Tuning a helical minibinder against a carboxymuconolactone decarboxylase family protein

The starting design is a 63-residue minibinder that lays two of its helices against a carboxymuconolactone decarboxylase family protein from the Terrabacteria group. The structures here are computed rather than measured, and every verdict on binding is a prediction drawn from a modeled interface.

Target sequence: MDNQGVIIMALIQLSENGTTPFQKLLGYNKDIMLSWSNLSESLETDNQLSSDLKEEIRSMLAQNHGCAYCKAKGKPSGKFTDEKSMICLGFVDVYMKLGTEIPDYILQTLNDHLTEAEMSELIAFITFTTCQQYFGAIMKLEV

Starting binder sequence: QEFLRDLMEKFAKKFKKSDDSDERREKVEDAIKRMFKNALSDEEFEKFERMFDRIVDSDDDDQ

Computed backbone of the complex, before any changes:
């Protein structure tokens, strides 16, 4: 992903630190880049929620948040049919429409169907993914 | 199916009793209906949408 043979478009020049173009935008401060990347990796890995489900969530959010780089990583598959996955993906749709002003009964229903650990991970992943995609969008990061 | 039907009924009843502004209520209604759209076929979704509307529009059943 260096600029050898590929032109990466962004609002600012990419730094020399980091592996991906996204990391190189952060790489002007190595501590920020490393902390951000470690959190991203922790949230993307199989844990309370599967990595496959979280990748579906990421791709849904990317279609909504206008980060061209994020959208290029993949489109939603629509292949999840188990009850837990369906309620998580449905909640992502609610989140995209309502932001943080979500009726309490929807939040309570989500909490009734997920463990506290699953609820914590889902919301952390959704909000961090939003943060990443806003950064990519504002920075005009394009493939 | 039965899980999603029970969930839709619960949300429709709670939505019916909400006292938000008309603009806010429309946005919330759209969000709730979209919550189920991805899990259902078009035909199943139409049935759930009609069920939602029946519950919300009912005059004599506030439960």
């Amino acid at each position: 992903m260096d600029n050898q043979g590929v032109i990466i478009m962004a609002l600012i020049q990419l730094s020399e630190n980091g592996t991906t173009p996204f990391q190189k935008l952060l790489g002007y401060n190595k501590d920020i880049m490393l902390s951000w990347s470690n959190l991203s990796e922790s949230l993307e890995t199989d844990n309370q929620l599967s990595s496959d489900l979280k990748e579906e969530i990421r791709s849904m959010l990317a279609q909504n948040h206008g980060c061209a780089y994020c959208k290029a990583k993949g489109k939603p598959s629509g292949k999840f049919t188990d009850e837990k996955s369906m309620i998580c993906l449905g909640f992502v749709d609610v989140y995209m429409k309502l932001g943080t002003e979500i009726p309490d009964y929807i939040l309570q229903t989500l909490n009734d169907h997920l463990t506290e650990a699953e609820m914590s991970e889902l919301i952390a992943f959704i909000t961090f993914t939003t943060c990443q995609q806003y950064f990519g969008a504002i920075m005009k990061l394009e493939v | 199916q039965e899980f999603l039907r029970d969930l839709m009924e619960k949300f429709a009843k709670k939505f019916k009793k909400s006292d938000d502004s008309d603009e806010r209520r429309e946005k919330v209604e759209d969000a709730i209906k979209r919550m189920f759209k991805n899990a259902l076929s078009d035909e199943e979704f139409e049935k759930f949408e009609r069920m939602f509307d029946r519950i919300v529009d009912s005059d004599d059943d506030d439960q």

On binder helix 1, F3 rests against the target's E83 and H113, L4 against M86, and L7 against T109. The binder's F11 covers target Y105, I106 and T109, and K14 lies beside Y105.

On binder helix 2, R24 reaches E101 in a target loop. Binder K27, V28, A31, I32 and M35 spread over a largely nonpolar surface formed by target G90, V94, L98, P103 and I106. Alongside it, binder D30 and R34 form salt bridges with target K97 and D93 respectively, and N38 hydrogen-bonds to D93.

Each mutant is built on the best design so far, called the reference, and compared with it. Substitutions always refer to the binder.

Mutant 1. F15R replaces a helix 1 phenylalanine that only grazes target Y105. The substitution is predicted to diminish binding sharply, and it is dropped. The arginine also grazes Y105, and a few contacts even appear elsewhere, including a salt bridge from binder R24 to target E101. The contacts therefore do not explain the loss. One possibility is that position 15 helps pack the binder's own helices, a job poorly suited to a charged side chain.

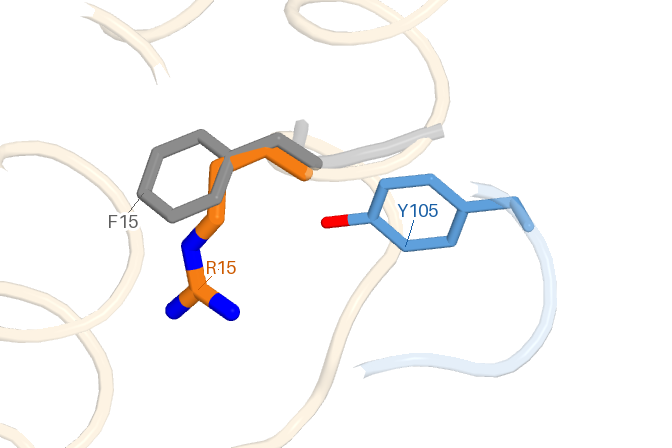
F15R beside target Y105, with the old side chain in gray, the new one in orange and the target's residues in blue. Only one of the repeated predictions is pictured each time, with dashes for its possible hydrogen bonds; a bond that most other predictions lack is treated as absent in the text.

Mutant 2. F3K+F15G changes both ends of helix 1, where F3 lies against target E83 and H113 and F15 brushes Y105. A large reduction in affinity is expected, and the model no longer places the binder with confidence. The reference stands. Lysine lacks the flat ring that F3 offers the target, while glycine removes a side chain altogether and tends to destabilize helices. Either substitution could be responsible, or both.

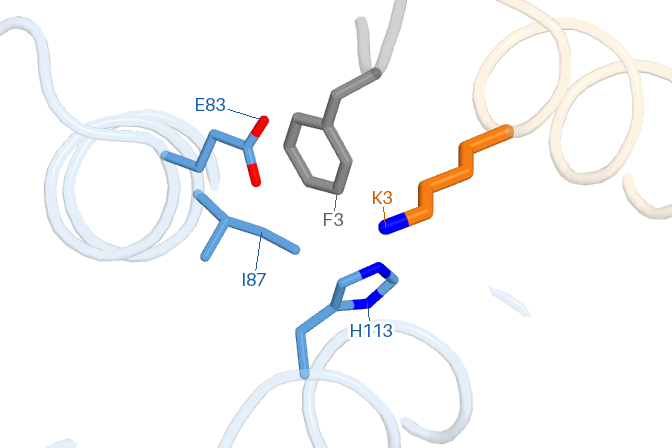
F3K near target E83, I87 and H113, with the mutant laid onto the earlier design's pose.

Mutant 3. F15I swaps the ring at the edge of target Y105 for a branched aliphatic side chain. Predicted binding is essentially unchanged, so the reference keeps F15. The isoleucine makes the same faint contact, while binder R34 stops packing against target K97. Set beside the arginine result, this suggests that position 15 needs hydrophobic character but not necessarily an aromatic ring.

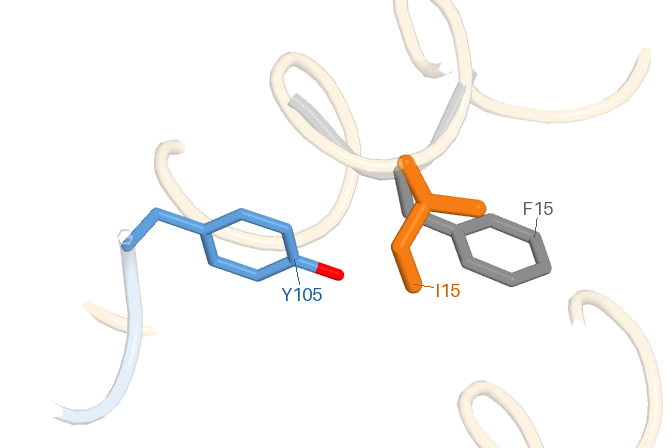
F15I next to target Y105.

Mutant 4. A31I enlarges a helix 2 alanine that sits against target K97 and L98. This is expected to reduce affinity severely, and alanine stays. No reliable bound arrangement emerges, so there are no new contacts to inspect. The likely problem is space: where a helix approaches its partner closely, a methyl group may be all that fits, and a branched side chain would push the surfaces apart.

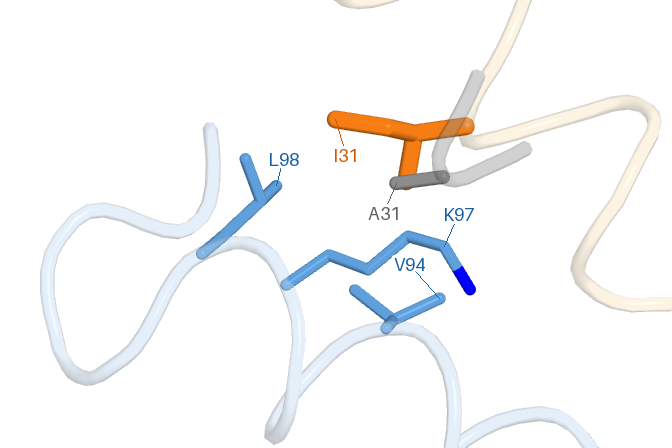
A31I with target V94, K97 and L98.

Mutant 5. F48Y adds a hydroxyl to a helix 3 residue that has no consistent contact with the target. The mutant is predicted to boost binding and becomes the reference. The tyrosine makes no lasting target contact either, so the interface offers no explanation. An indirect effect on how helix 3 supports the other two helices is conceivable, but remains a guess.

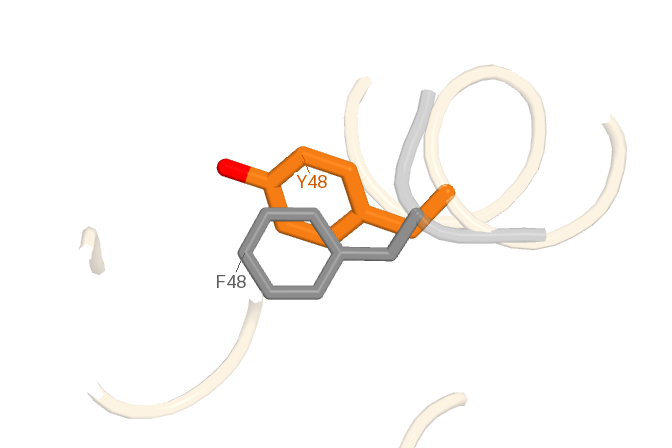
F48Y, with no target residue close enough to be drawn.

Mutant 6. L4Y+M35G alters the helix 1 leucine that touches target M86 and the helix 2 methionine that covers target G90 and V94. Together they are predicted to diminish binding greatly, and neither is kept. Y4 still meets M86, and binder F3 picks up target I87, but G35 only skims G90 and D93. Because the target's G90 has no side chain, it leaves room that a long methionine can fill. Emptying that space is a plausible cause, although the tyrosine may contribute.

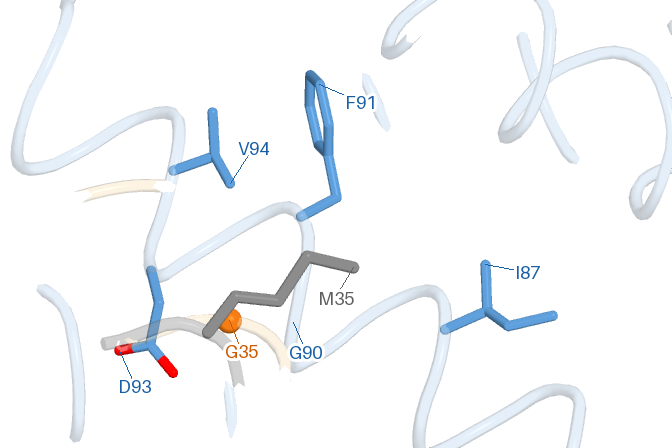
M35G facing target I87, G90, F91, D93 and V94.

Mutant 7. V28I adds one carbon to a helix 2 valine that contacts target L98 and P103. Affinity is expected to stay about level, and valine is retained. The isoleucine holds on to P103 but no longer packs against L98. This site seems to accept either branched hydrophobic residue, with no reward for the extra bulk.

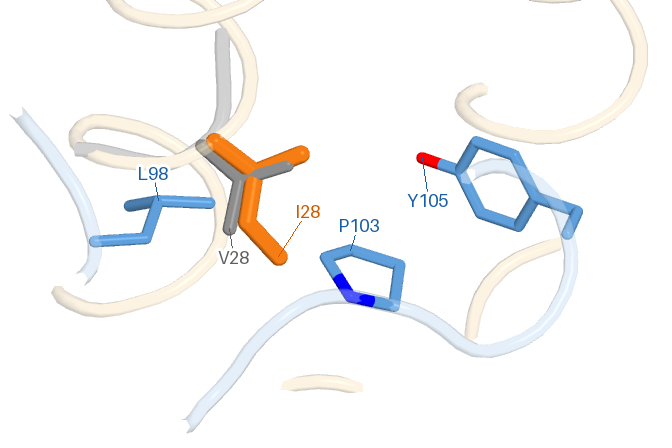
V28I among target L98, P103 and Y105.

Mutant 8. K27W+M35N changes two helix 2 residues: the lysine lying along target L98 and the methionine over target G90 and V94. The prediction is for greatly diminished binding, with no trustworthy pose, and the pair is discarded. Asparagine is shorter than methionine and brings a polar amide to a nonpolar patch, which would fit the idea that position 35 needs length and hydrophobicity. The bulky tryptophan could also interfere, and this mutant cannot separate the two effects.

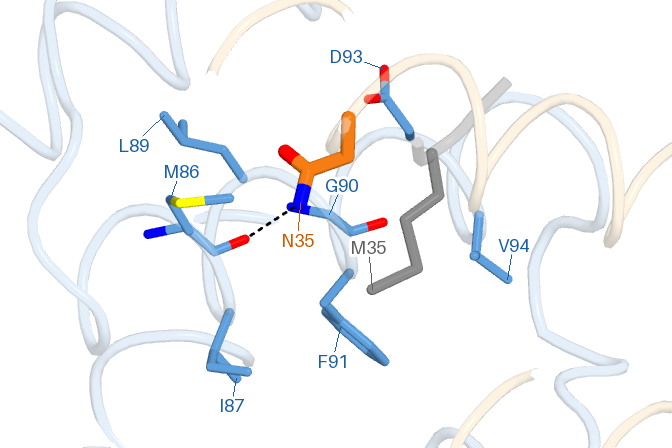
M35N opposite target M86, I87, L89, G90, F91, D93 and V94.

Mutant 9. F3N+R34L replaces the ring against target E83 and H113, along with a helix 2 arginine that in this reference packs against the like-charged target K97. The combination is expected to reduce affinity and is not carried forward. N3 touches and hydrogen-bonds to E83 but gives up H113, while L34 lies against target D93. Elsewhere, binder A39 meets target M86, and the salt bridge from binder D30 to K97 disappears. An exposed hydrogen bond competes with water, so it may be poor compensation for the lost ring and ion pair.

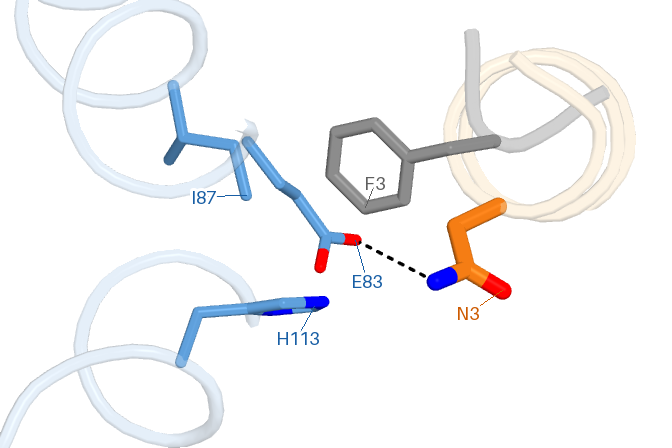
F3N with target E83, I87 and H113.

Mutant 10. R34M+M35E alters neighbors on helix 2, the arginine beside target K97 and the methionine covering target G90 and V94. It is predicted to diminish binding drastically, leaving the binder without a dependable placement, and the reference is unchanged. Glutamate at 35 would put a negative charge on a nonpolar patch near the acidic target D93. Glycine, asparagine and glutamate at this position all accompany large predicted losses, which points toward M35 being important, though each comes with a second substitution.

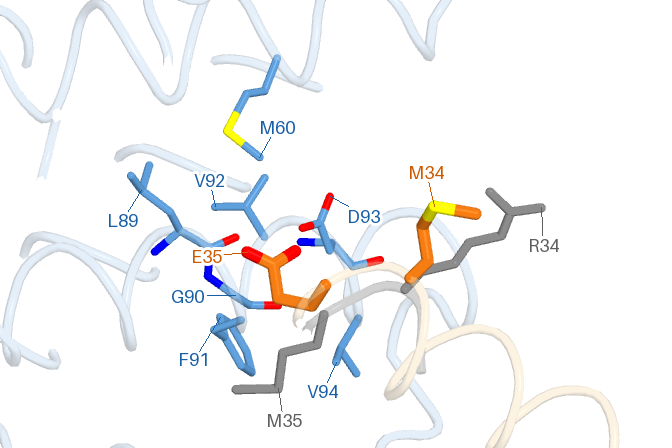
R34M+M35E near target L89, G90, F91, D93 and V94, with the mutant laid onto the earlier design's pose.

Mutant 11. K14Q+D30E changes the helix 1 lysine against target Y105 and lengthens the helix 2 aspartate that pairs with target K97. Little change in affinity is expected, and the pair is not adopted. Q14 still lies on Y105, suggesting that this contact needs no positive charge. E30 packs against K97 without forming the salt bridge, and binder N38 loses its hydrogen bond to target D93. These polar contacts may be dispensable, or the two substitutions may offset each other.

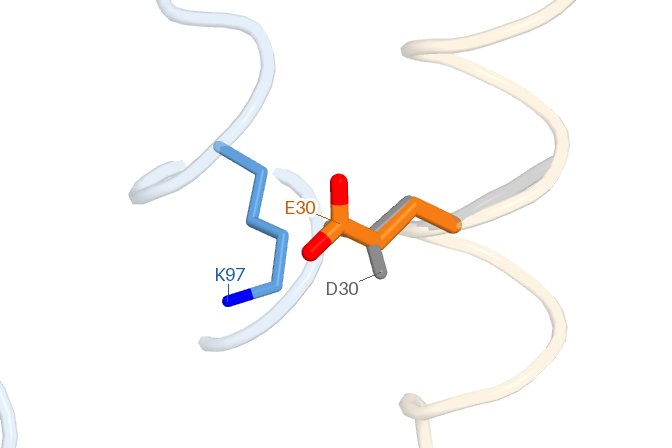
D30E beside target K97.

Mutant 12. F15E puts an acidic side chain in place of the phenylalanine that lightly touches target Y105. Affinity is expected to be much reduced, and the substitution is set aside. The model cannot settle on how this mutant binds. With both charges disfavored at position 15 and isoleucine tolerated, loss of hydrophobic packing is a likelier explanation than repulsion from any particular target residue.

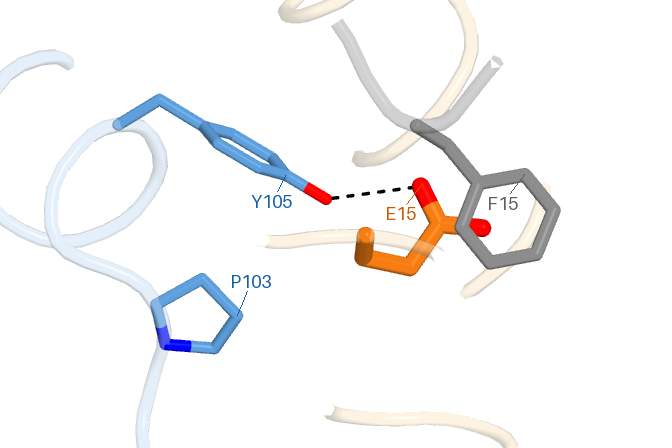
F15E near target P103 and Y105.

Mutant 13. R24E reverses the charge of a helix 2 arginine that packs against target E101, hydrogen-bonds to its backbone and, in this reference, forms a salt bridge with it. The reversal is predicted to diminish binding heavily, so R24 remains. The glutamate has no sustained contact with the target. Binder I32 also loses a contact with target Y105, although A39 gains one with M86. The chemistry offers a ready explanation: a glutamate side chain cannot donate the hydrogen bond and would repel E101.

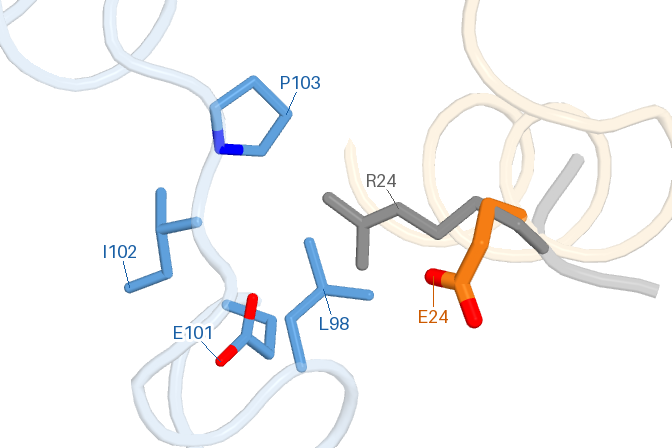
R24E with target L98, E101, I102 and P103.

Mutant 14. K14Q+F15L changes adjacent helix 1 residues, the lysine resting on target Y105 and the phenylalanine just reaching it. This pair is expected to enhance affinity, and it joins F48Y in the new reference. Q14 and L15 touch Y105 much as their predecessors do. Farther away, binder R34 packs against target D93 and forms a salt bridge with it, while binder I32 loses Y105. Leucine keeps position 15 hydrophobic and suits a helix well, so the binder may seat itself a little differently. Neither substitution is tested alone, so they share the credit.

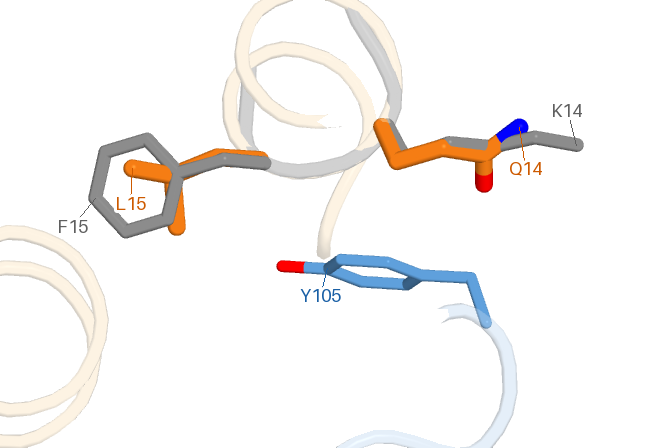
K14Q+F15L beside target Y105.

Mutant 15. R34D+A39R changes two helix 2 positions. R34 forms a salt bridge with target D93 but also presses against the positive K97, and A39 makes no regular target contact. The mutant is predicted to boost binding, and both substitutions pass into the reference. D34 now forms a salt bridge with K97, while R39 takes over the bridge to D93 and lies across target M86, L89 and G90. Binder D30 gains packing against K97, and A31 against V94. The pair probably works by giving both target charges an opposite partner, removing a repulsion and covering more surface, though the share of each substitution is unknown.

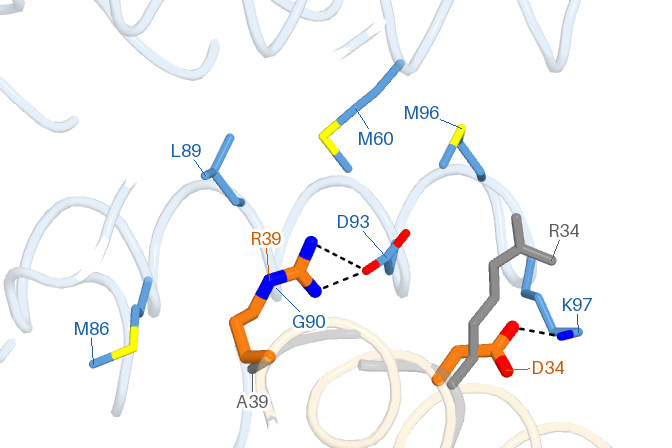
R34D+A39R with target M86, L89, G90, D93 and K97.

Mutant 16. K27R+S41P replaces the helix 2 lysine along target L98 and a loop serine with no persistent target contact. Binding is predicted to remain much the same, and the reference stays as it is. R27 keeps the L98 contact and adds a hydrogen bond to the backbone of target K97, while P41 forms no stable contact. The new bond may gain little over hydrogen bonding to water, or the proline may cancel its benefit.

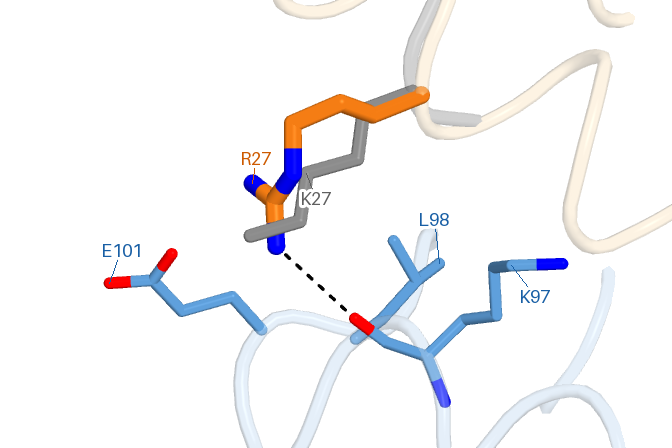
K27R near target K97, L98 and E101.

The best design overall is mutant 15, which carries K14Q+F15L+R34D+A39R+F48Y. It is expected to enhance affinity greatly over the starting design, and its interface is modeled with confidence.

Final binder sequence: QEFLRDLMEKFAKQLKKSDDSDERREKVEDAIKDMFKNRLSDEEFEKYERMFDRIVDSDDDDQ

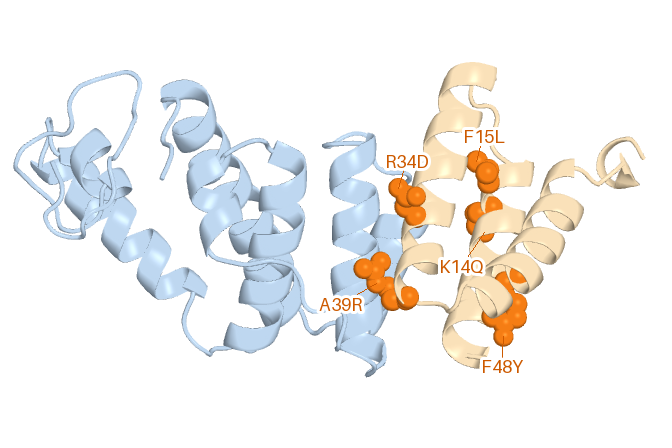
The whole final complex, with the target in pale blue, the binder in pale orange and the side chains that differ from the start as orange spheres.

Against this target, the predictions favor a closely fitted nonpolar center. On binder helix 2, that means a small alanine at 31 against target V94, K97 and L98, a long hydrophobic methionine at 35 over G90 and V94, and valine or isoleucine at 28 beside P103. On helix 1, an aromatic ring at 3 appears to suit target E83 and H113, although that evidence, like the evidence for 35, comes from double mutants. Binder L4, L7, F11 and I32 complete the packing, with their individual contributions untested.

Around that center, the predictions favor matched charges: arginine at binder position 24 for target E101, and aspartate at 34 together with arginine at 39 for target K97 and D93. They also favor a hydrophobic residue at 15, with leucine appearing alongside Q14 in the best design, and tyrosine at 48, even though positions 15 and 48 touch the target little or not at all. They argue against branched bulk at 31, a charge at 15, an acid at 24 and, less certainly, a tiny or polar side chain at 35.